Engineer: The starting design is a nanobody against a DUF6894 domain-containing protein from Bradyrhizobium.

Target: MPRYYFDTSDNEKFVPDDVGVEIASFEDVKREASRAMADFAKDVLPGSVVRTLAIVVRDGGGPVLRVGLRFEIEHAAVR

Starting design: QVQLVESGGGLVQAGGSLKVSCAASGRTISTYTMAWFRQAPGKEREFVSGISSGDYTAYADSVKGRFTISRDNTKNTVSLQMDSLKPEDTAVYYCAALPPTFSLSRKPEEYDYWGQGTQVTVSS

How does it sit?

Analyst: Every structure and binding effect here is computed, with nothing measured in an assay. Numbering runs sequentially along each chain, without an antibody scheme. CDR3 makes most contacts, lying along the target's strands and the loop around Asp18, and reaching the helix bearing Ala36 and Phe40. CDR1 meets that helix too, while CDR2 covers target Val19 and Val21.

Engineer: The opening round changes CDR3 phenylalanine 102, which rests against target Phe6 and Ala36, to isoleucine. Would you call the result a stronger or weaker binder?

Analyst: Stronger, by prediction, so it becomes the working design. Ile102 keeps both contacts and adds target Glu32. A compact, branched side chain may fit better between strand and helix.

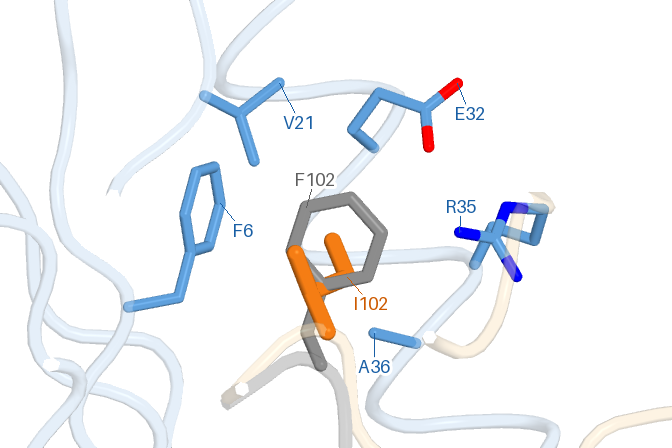
Phenylalanine 102 to isoleucine near target Phe6, Glu32 and Ala36, with the old side chain gray, the new one orange and target residues blue. The close-ups each come from a single predicted structure, whose polar contacts are dashed; the text follows the consensus of the predictions, so the two can differ.

Engineer: Next door, threonine 101 touches target Thr8. How does threonine 101 to phenylalanine look for binding?

Analyst: Poor; predicted binding deteriorates, and threonine stays. The ring reaches target Thr8, Val15 and Phe40, but this spot may prefer something small and polar.

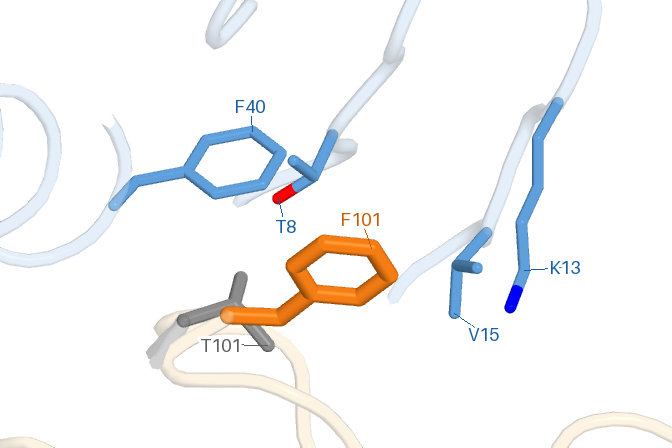
Threonine 101 to phenylalanine, with target Thr8, Val15 and Phe40.

Engineer: In CDR2, tyrosine 56 lies against target Val21 and Glu32, hydrogen-bonding to the latter. Does tyrosine 56 to methionine hold the target more firmly than the working design?

Analyst: No, less firmly in the prediction, so it is dropped. Met56 retains only Val21. Losing the polar bond to Glu32 is a likely cost, though contacts along the helix also rearrange.

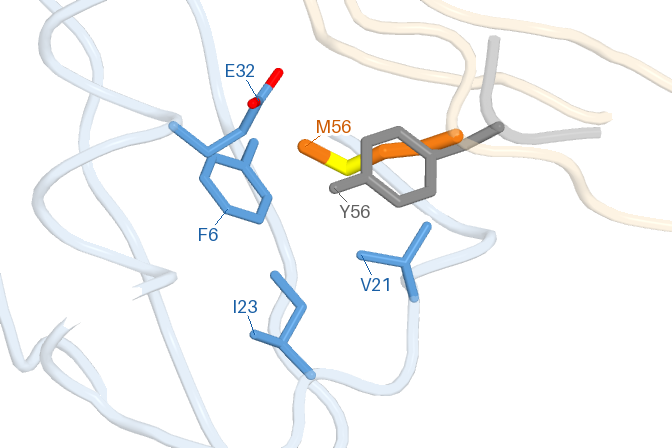
Tyrosine 56 to methionine, with target Val21 and Glu32.

Engineer: CDR3 leucine 104 contacts target Val19 and bonds backbone to backbone with Asp18. Does leucine 104 to isoleucine help or hurt?

Analyst: It is predicted to hurt, and leucine remains. Ile104 only grazes target Asp17, Asp18 and Val19, without the backbone bond. Branching near the main chain may fit awkwardly here.

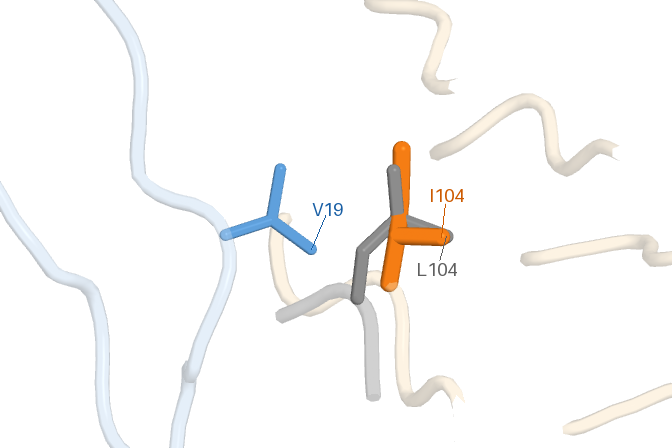
Leucine 104 to isoleucine, beside target Val19.

Engineer: CDR3 serine 105 now just brushes target Pro16 and Asp18. Is the binder stronger or weaker with serine 105 to aspartate?

Analyst: Far weaker, as modelled, and we keep serine. The complex has no reliable predicted arrangement. Repulsion from Asp18 could contribute, as could limited room.

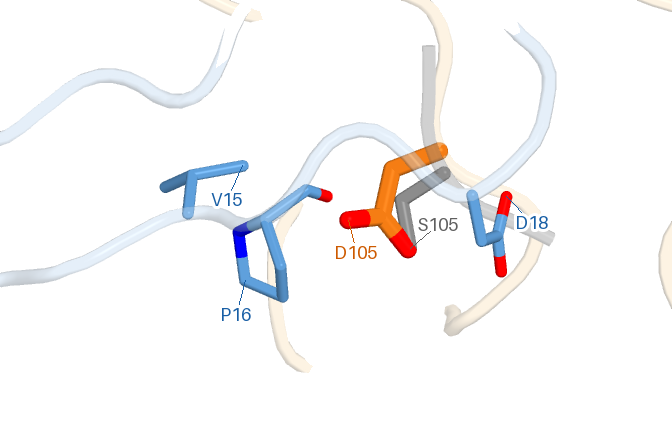
Serine 105 to aspartate, with target Pro16 and Asp18.

Engineer: CDR2 serine 53 hydrogen-bonds to target Arg35 and Asp39. How does serine 53 to glycine look?

Analyst: Unremarkable, with predicted binding about unchanged, so it isn't adopted. Gly53 makes no consistent contact, and binder Tyr56 and Thr101 lose touch with target Glu32 and Thr8. The contacts don't explain why this costs so little.

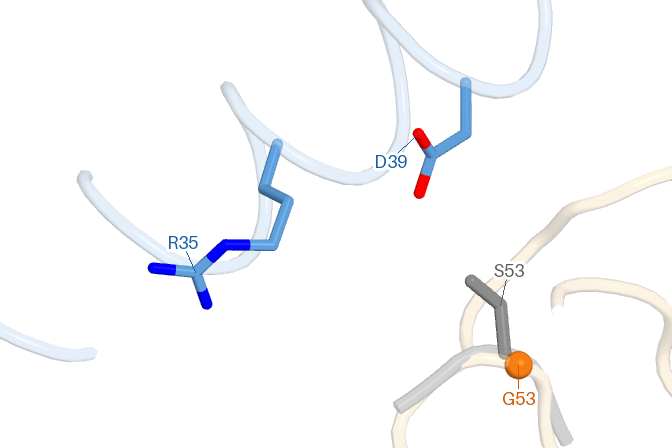
Serine 53 to glycine, with target Arg35 and Asp39.

Engineer: CDR2 alanine 58 only skims target Val19. Does alanine 58 to leucine give a firmer hold?

Analyst: No, the computed hold is much looser, and alanine stays. Leu58 does settle against Val19, but binder Tyr56 loses target Glu32, and binder Leu104 loses its backbone bond to Asp18. The added bulk probably pushes neighbors out of place.

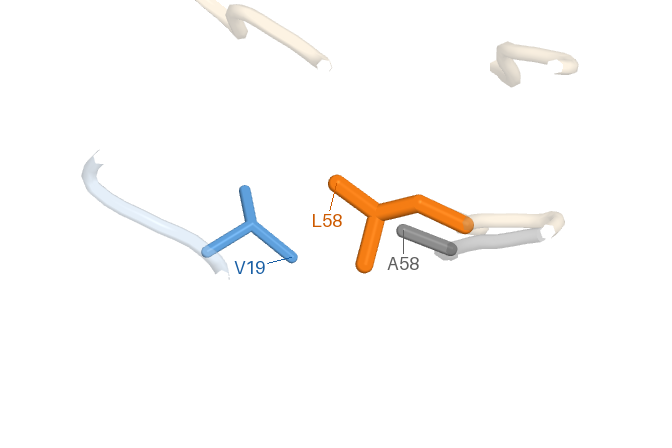
Alanine 58 to leucine, beside target Val19.

Engineer: CDR3 leucine 98 leans on target Val15. Does leucine 98 to tryptophan help or hurt?

Analyst: It hurts predicted binding and is set aside. Trp98 touches target Val15 and Thr8, but binder Thr101 loses Thr8, and binder Leu104's backbone bond goes. The large ring seems to crowd the loop.

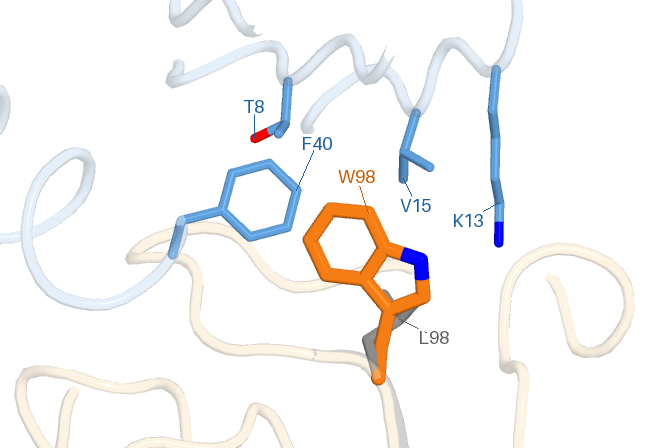
Leucine 98 to tryptophan, with target Thr8 and Val15.

Engineer: Back to the binder residue touching target Thr8: would threonine 101 to tryptophan make a stronger or weaker binder?

Analyst: Weaker, the model says, so threonine stays. Trp101 lies against target Asp39, Phe40 and Val44 and hydrogen-bonds to Asp43. The nanobody shifts, and its Arg27 and Thr31 lose contacts with the helix. As with phenylalanine, the ring may be too large.

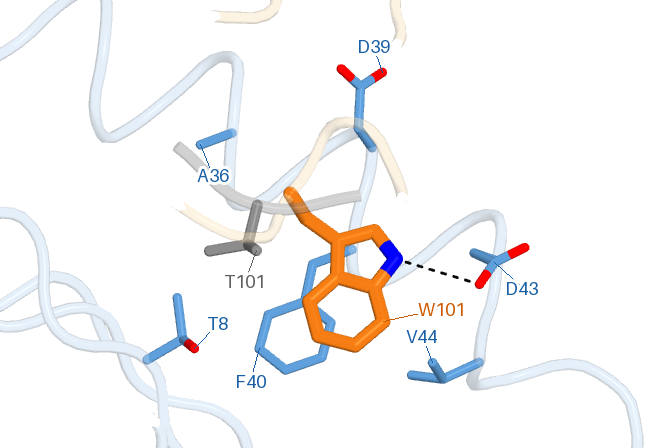
Threonine 101 to tryptophan, with target Asp39, Phe40, Asp43 and Val44.

Engineer: How does serine 105 to lysine look, where serine lightly touches target Pro16 and Asp18?

Analyst: Very poor; predicted binding falls sharply, and it is discarded. Again no dependable pose emerges. Both charges fare badly, suggesting that size or shape matters beyond charge.

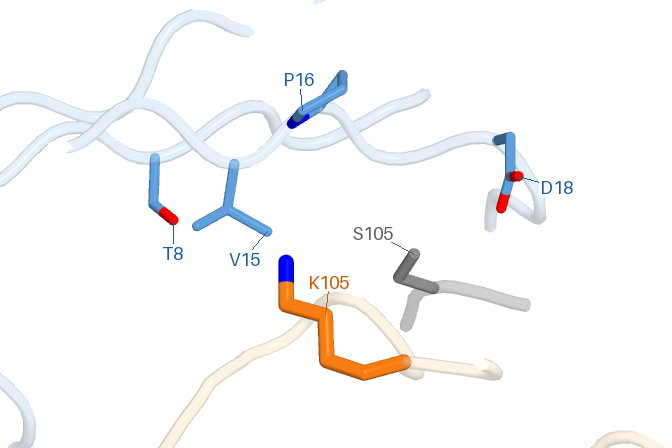
Serine 105 to lysine, with target Pro16 and Asp18.

Engineer: At that same light contact, does serine 105 to proline bind the target more firmly?

Analyst: No, far less firmly by prediction, so serine remains. Pro105 meets target Val15, while binder Thr31 loses target Asp39 and binder Tyr56 loses Glu32. Together, these substitutions suggest the position needs a small, neutral residue with an unconstrained backbone.

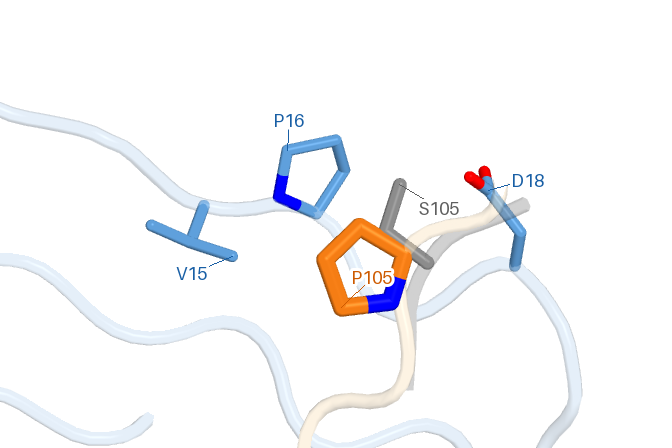
Serine 105 to proline, with target Val15, Pro16 and Asp18.

Engineer: Does leucine 98 to serine, at the contact with target Val15, help or hurt?

Analyst: It hurts badly in the prediction, and leucine stays. The model cannot place the nanobody with confidence. Taken with tryptophan, this suggests Val15 needs a medium-sized hydrophobic partner.

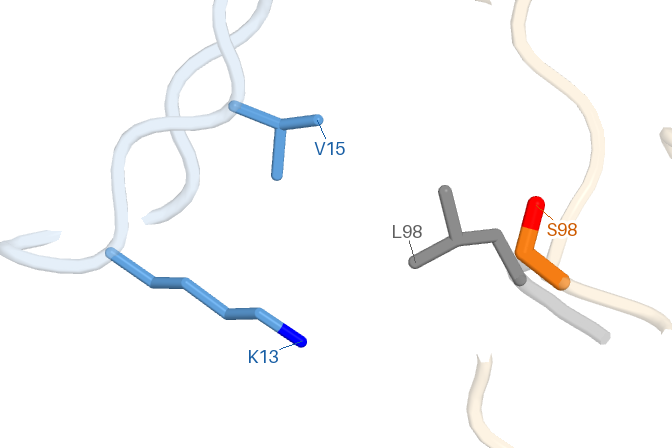
Leucine 98 to serine, with target Lys13 and Val15.

Engineer: CDR2 serine 52 has no lasting contact with the target. Stronger or weaker with serine 52 to arginine?

Analyst: Stronger, as computed, and it joins the working design. Arg52 forms a salt bridge with target Asp17, hydrogen-bonds to Gly20's backbone and lies against Val21. Its reach and charge apparently suit this acidic loop. Elsewhere, binder Pro100 and Ile102 gain target Phe40, while binder Arg27 loses its salt bridge to Asp43.

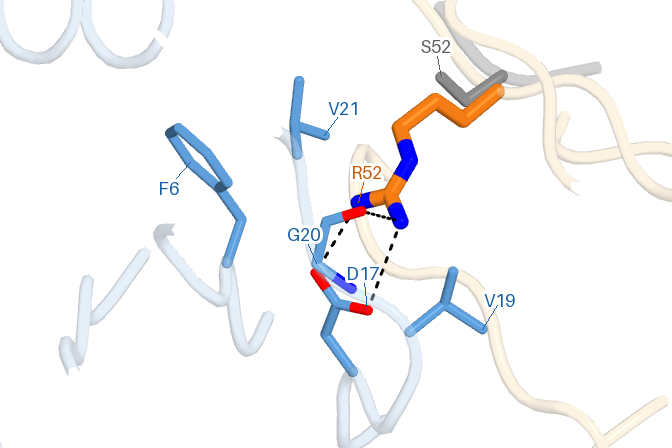
Serine 52 to arginine, with target Asp17, Gly20 and Val21.

Engineer: CDR3 arginine 106 touches target Asp18 and Val19, and its backbone hydrogen-bonds to Asp18. How does arginine 106 to lysine look?

Analyst: Unremarkable; expected binding is comparable, and arginine stays. Lys106 preserves the backbone bond and the Val19 contact, which probably matter more than the side chain's tip.

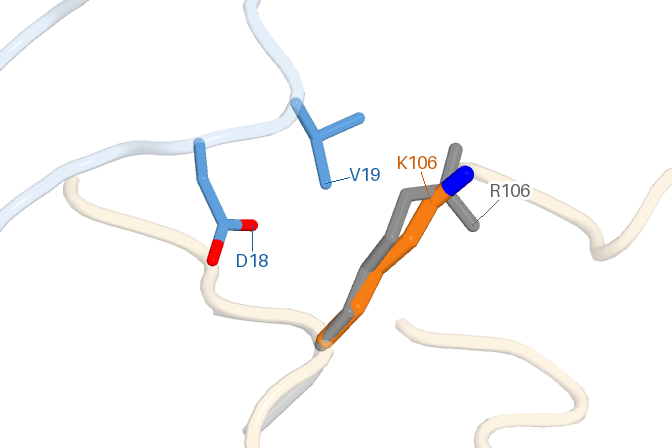
Arginine 106 to lysine, with target Asp18 and Val19.

Engineer: CDR3 glutamate 110 sits against target Pro16. Does glutamate 110 to phenylalanine tighten the hold?

Analyst: No, it is predicted to be about as firm, so it isn't carried forward. Phe110 adds target Val15, but binder Thr101 loses a hydrogen bond to Thr8, and binder Ser103 loses Asp17. These changes may cancel.

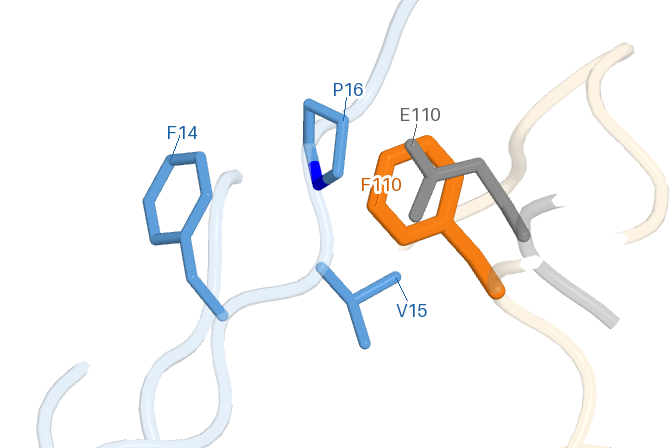
Glutamate 110 to phenylalanine, with target Val15 and Pro16.

Engineer: With binder Arg52 present, leucine 104 still contacts target Val19 and Asp18's backbone. Does leucine 104 to isoleucine help or hurt now?

Analyst: It hurts again in the model, and leucine stays. This time both contacts survive, so a broken backbone bond cannot explain both rounds. Binder Ser105 and Glu110 lose contacts with target Asp18 and Pro16, which may again reflect an awkward shape.

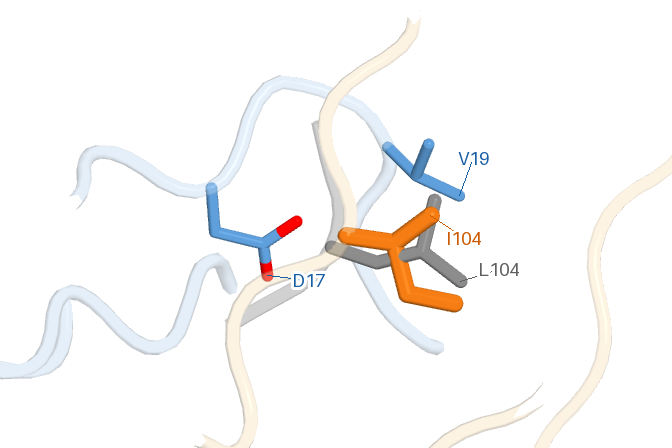
Leucine 104 to isoleucine, with target Asp17 and Val19.

Engineer: Tyrosine 56 still touches target Val21 and hydrogen-bonds to Glu32. Would tyrosine 56 to arginine be stronger or weaker?

Analyst: Stronger, by prediction, and it enters the working design. Arg56 runs along target Val21, Ile23 and Glu32, forming a salt bridge with Glu32. Methionine offered only a nonpolar chain; arginine's charged tip likely makes the difference.

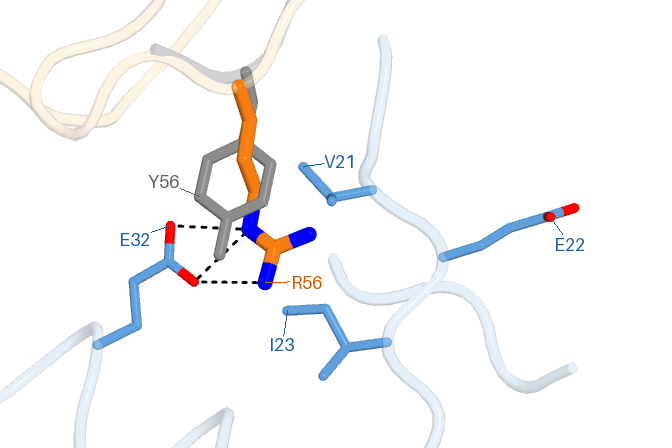
Tyrosine 56 to arginine, with target Val21, Ile23 and Glu32.

Engineer: Isoleucine 102 now nestles among target Phe6, Glu32, Ala36, Phe40 and Ile55. How does isoleucine 102 to proline look?

Analyst: Very poor; predicted binding deteriorates greatly, so isoleucine stays. Pro102 gains target Thr8 but loses Glu32 and Phe40, and binder Thr31 and Ser53 also lose Phe40. Proline probably underfills the pocket and constrains the loop.

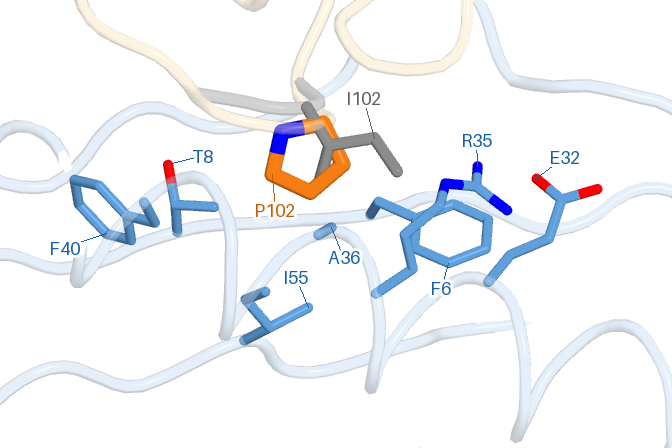
Isoleucine 102 to proline, with target Phe6, Thr8, Ala36, Phe40 and Ile55.

Engineer: Which design comes out best overall?

Analyst: The one combining phenylalanine 102 to isoleucine, serine 52 to arginine and tyrosine 56 to arginine. It is predicted to bind far better than the start, with a confidently modelled interface.

Final design: QVQLVESGGGLVQAGGSLKVSCAASGRTISTYTMAWFRQAPGKEREFVSGIRSGDRTAYADSVKGRFTISRDNTKNTVSLQMDSLKPEDTAVYYCAALPPTISLSRKPEEYDYWGQGTQVTVSS

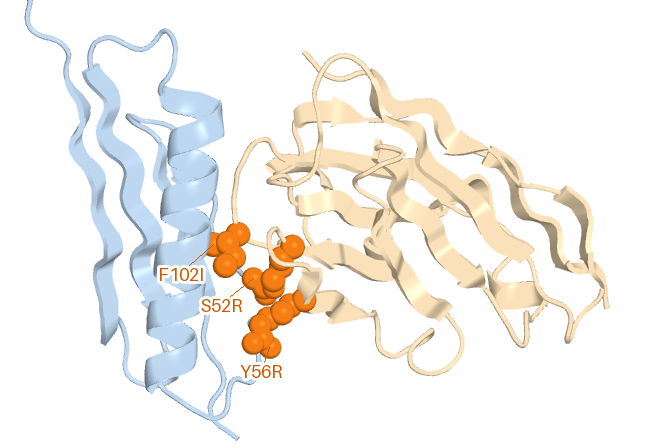
The whole final complex, with the target pale blue, the binder pale orange and side chains differing from the start as orange spheres.

Engineer: What does this target want from a binder?

Analyst: The predictions favor a closely fitted CDR3: a branched hydrophobic residue at 102 between target strand and helix, leucine at 98 against Val15, and leucine at 104 against Val19. Small polar residues at 101, 103 and 105 hydrogen-bond to target Thr8, the strand backbone and Asp18, while the binder's backbone at 104 and 106 also holds Asp18. In CDR2, they favor arginines at 52 and 56, pairing with target Asp17 and Glu32. Binder positions 53, 106 and 110 tolerate the substitutions tried.

They disfavor extra bulk at 58, 98 and 101, serine at 98, methionine at 56, isoleucine at 104, proline at 102 or 105, and either charge at 105. Added contacts tend not to pay when they displace existing ones.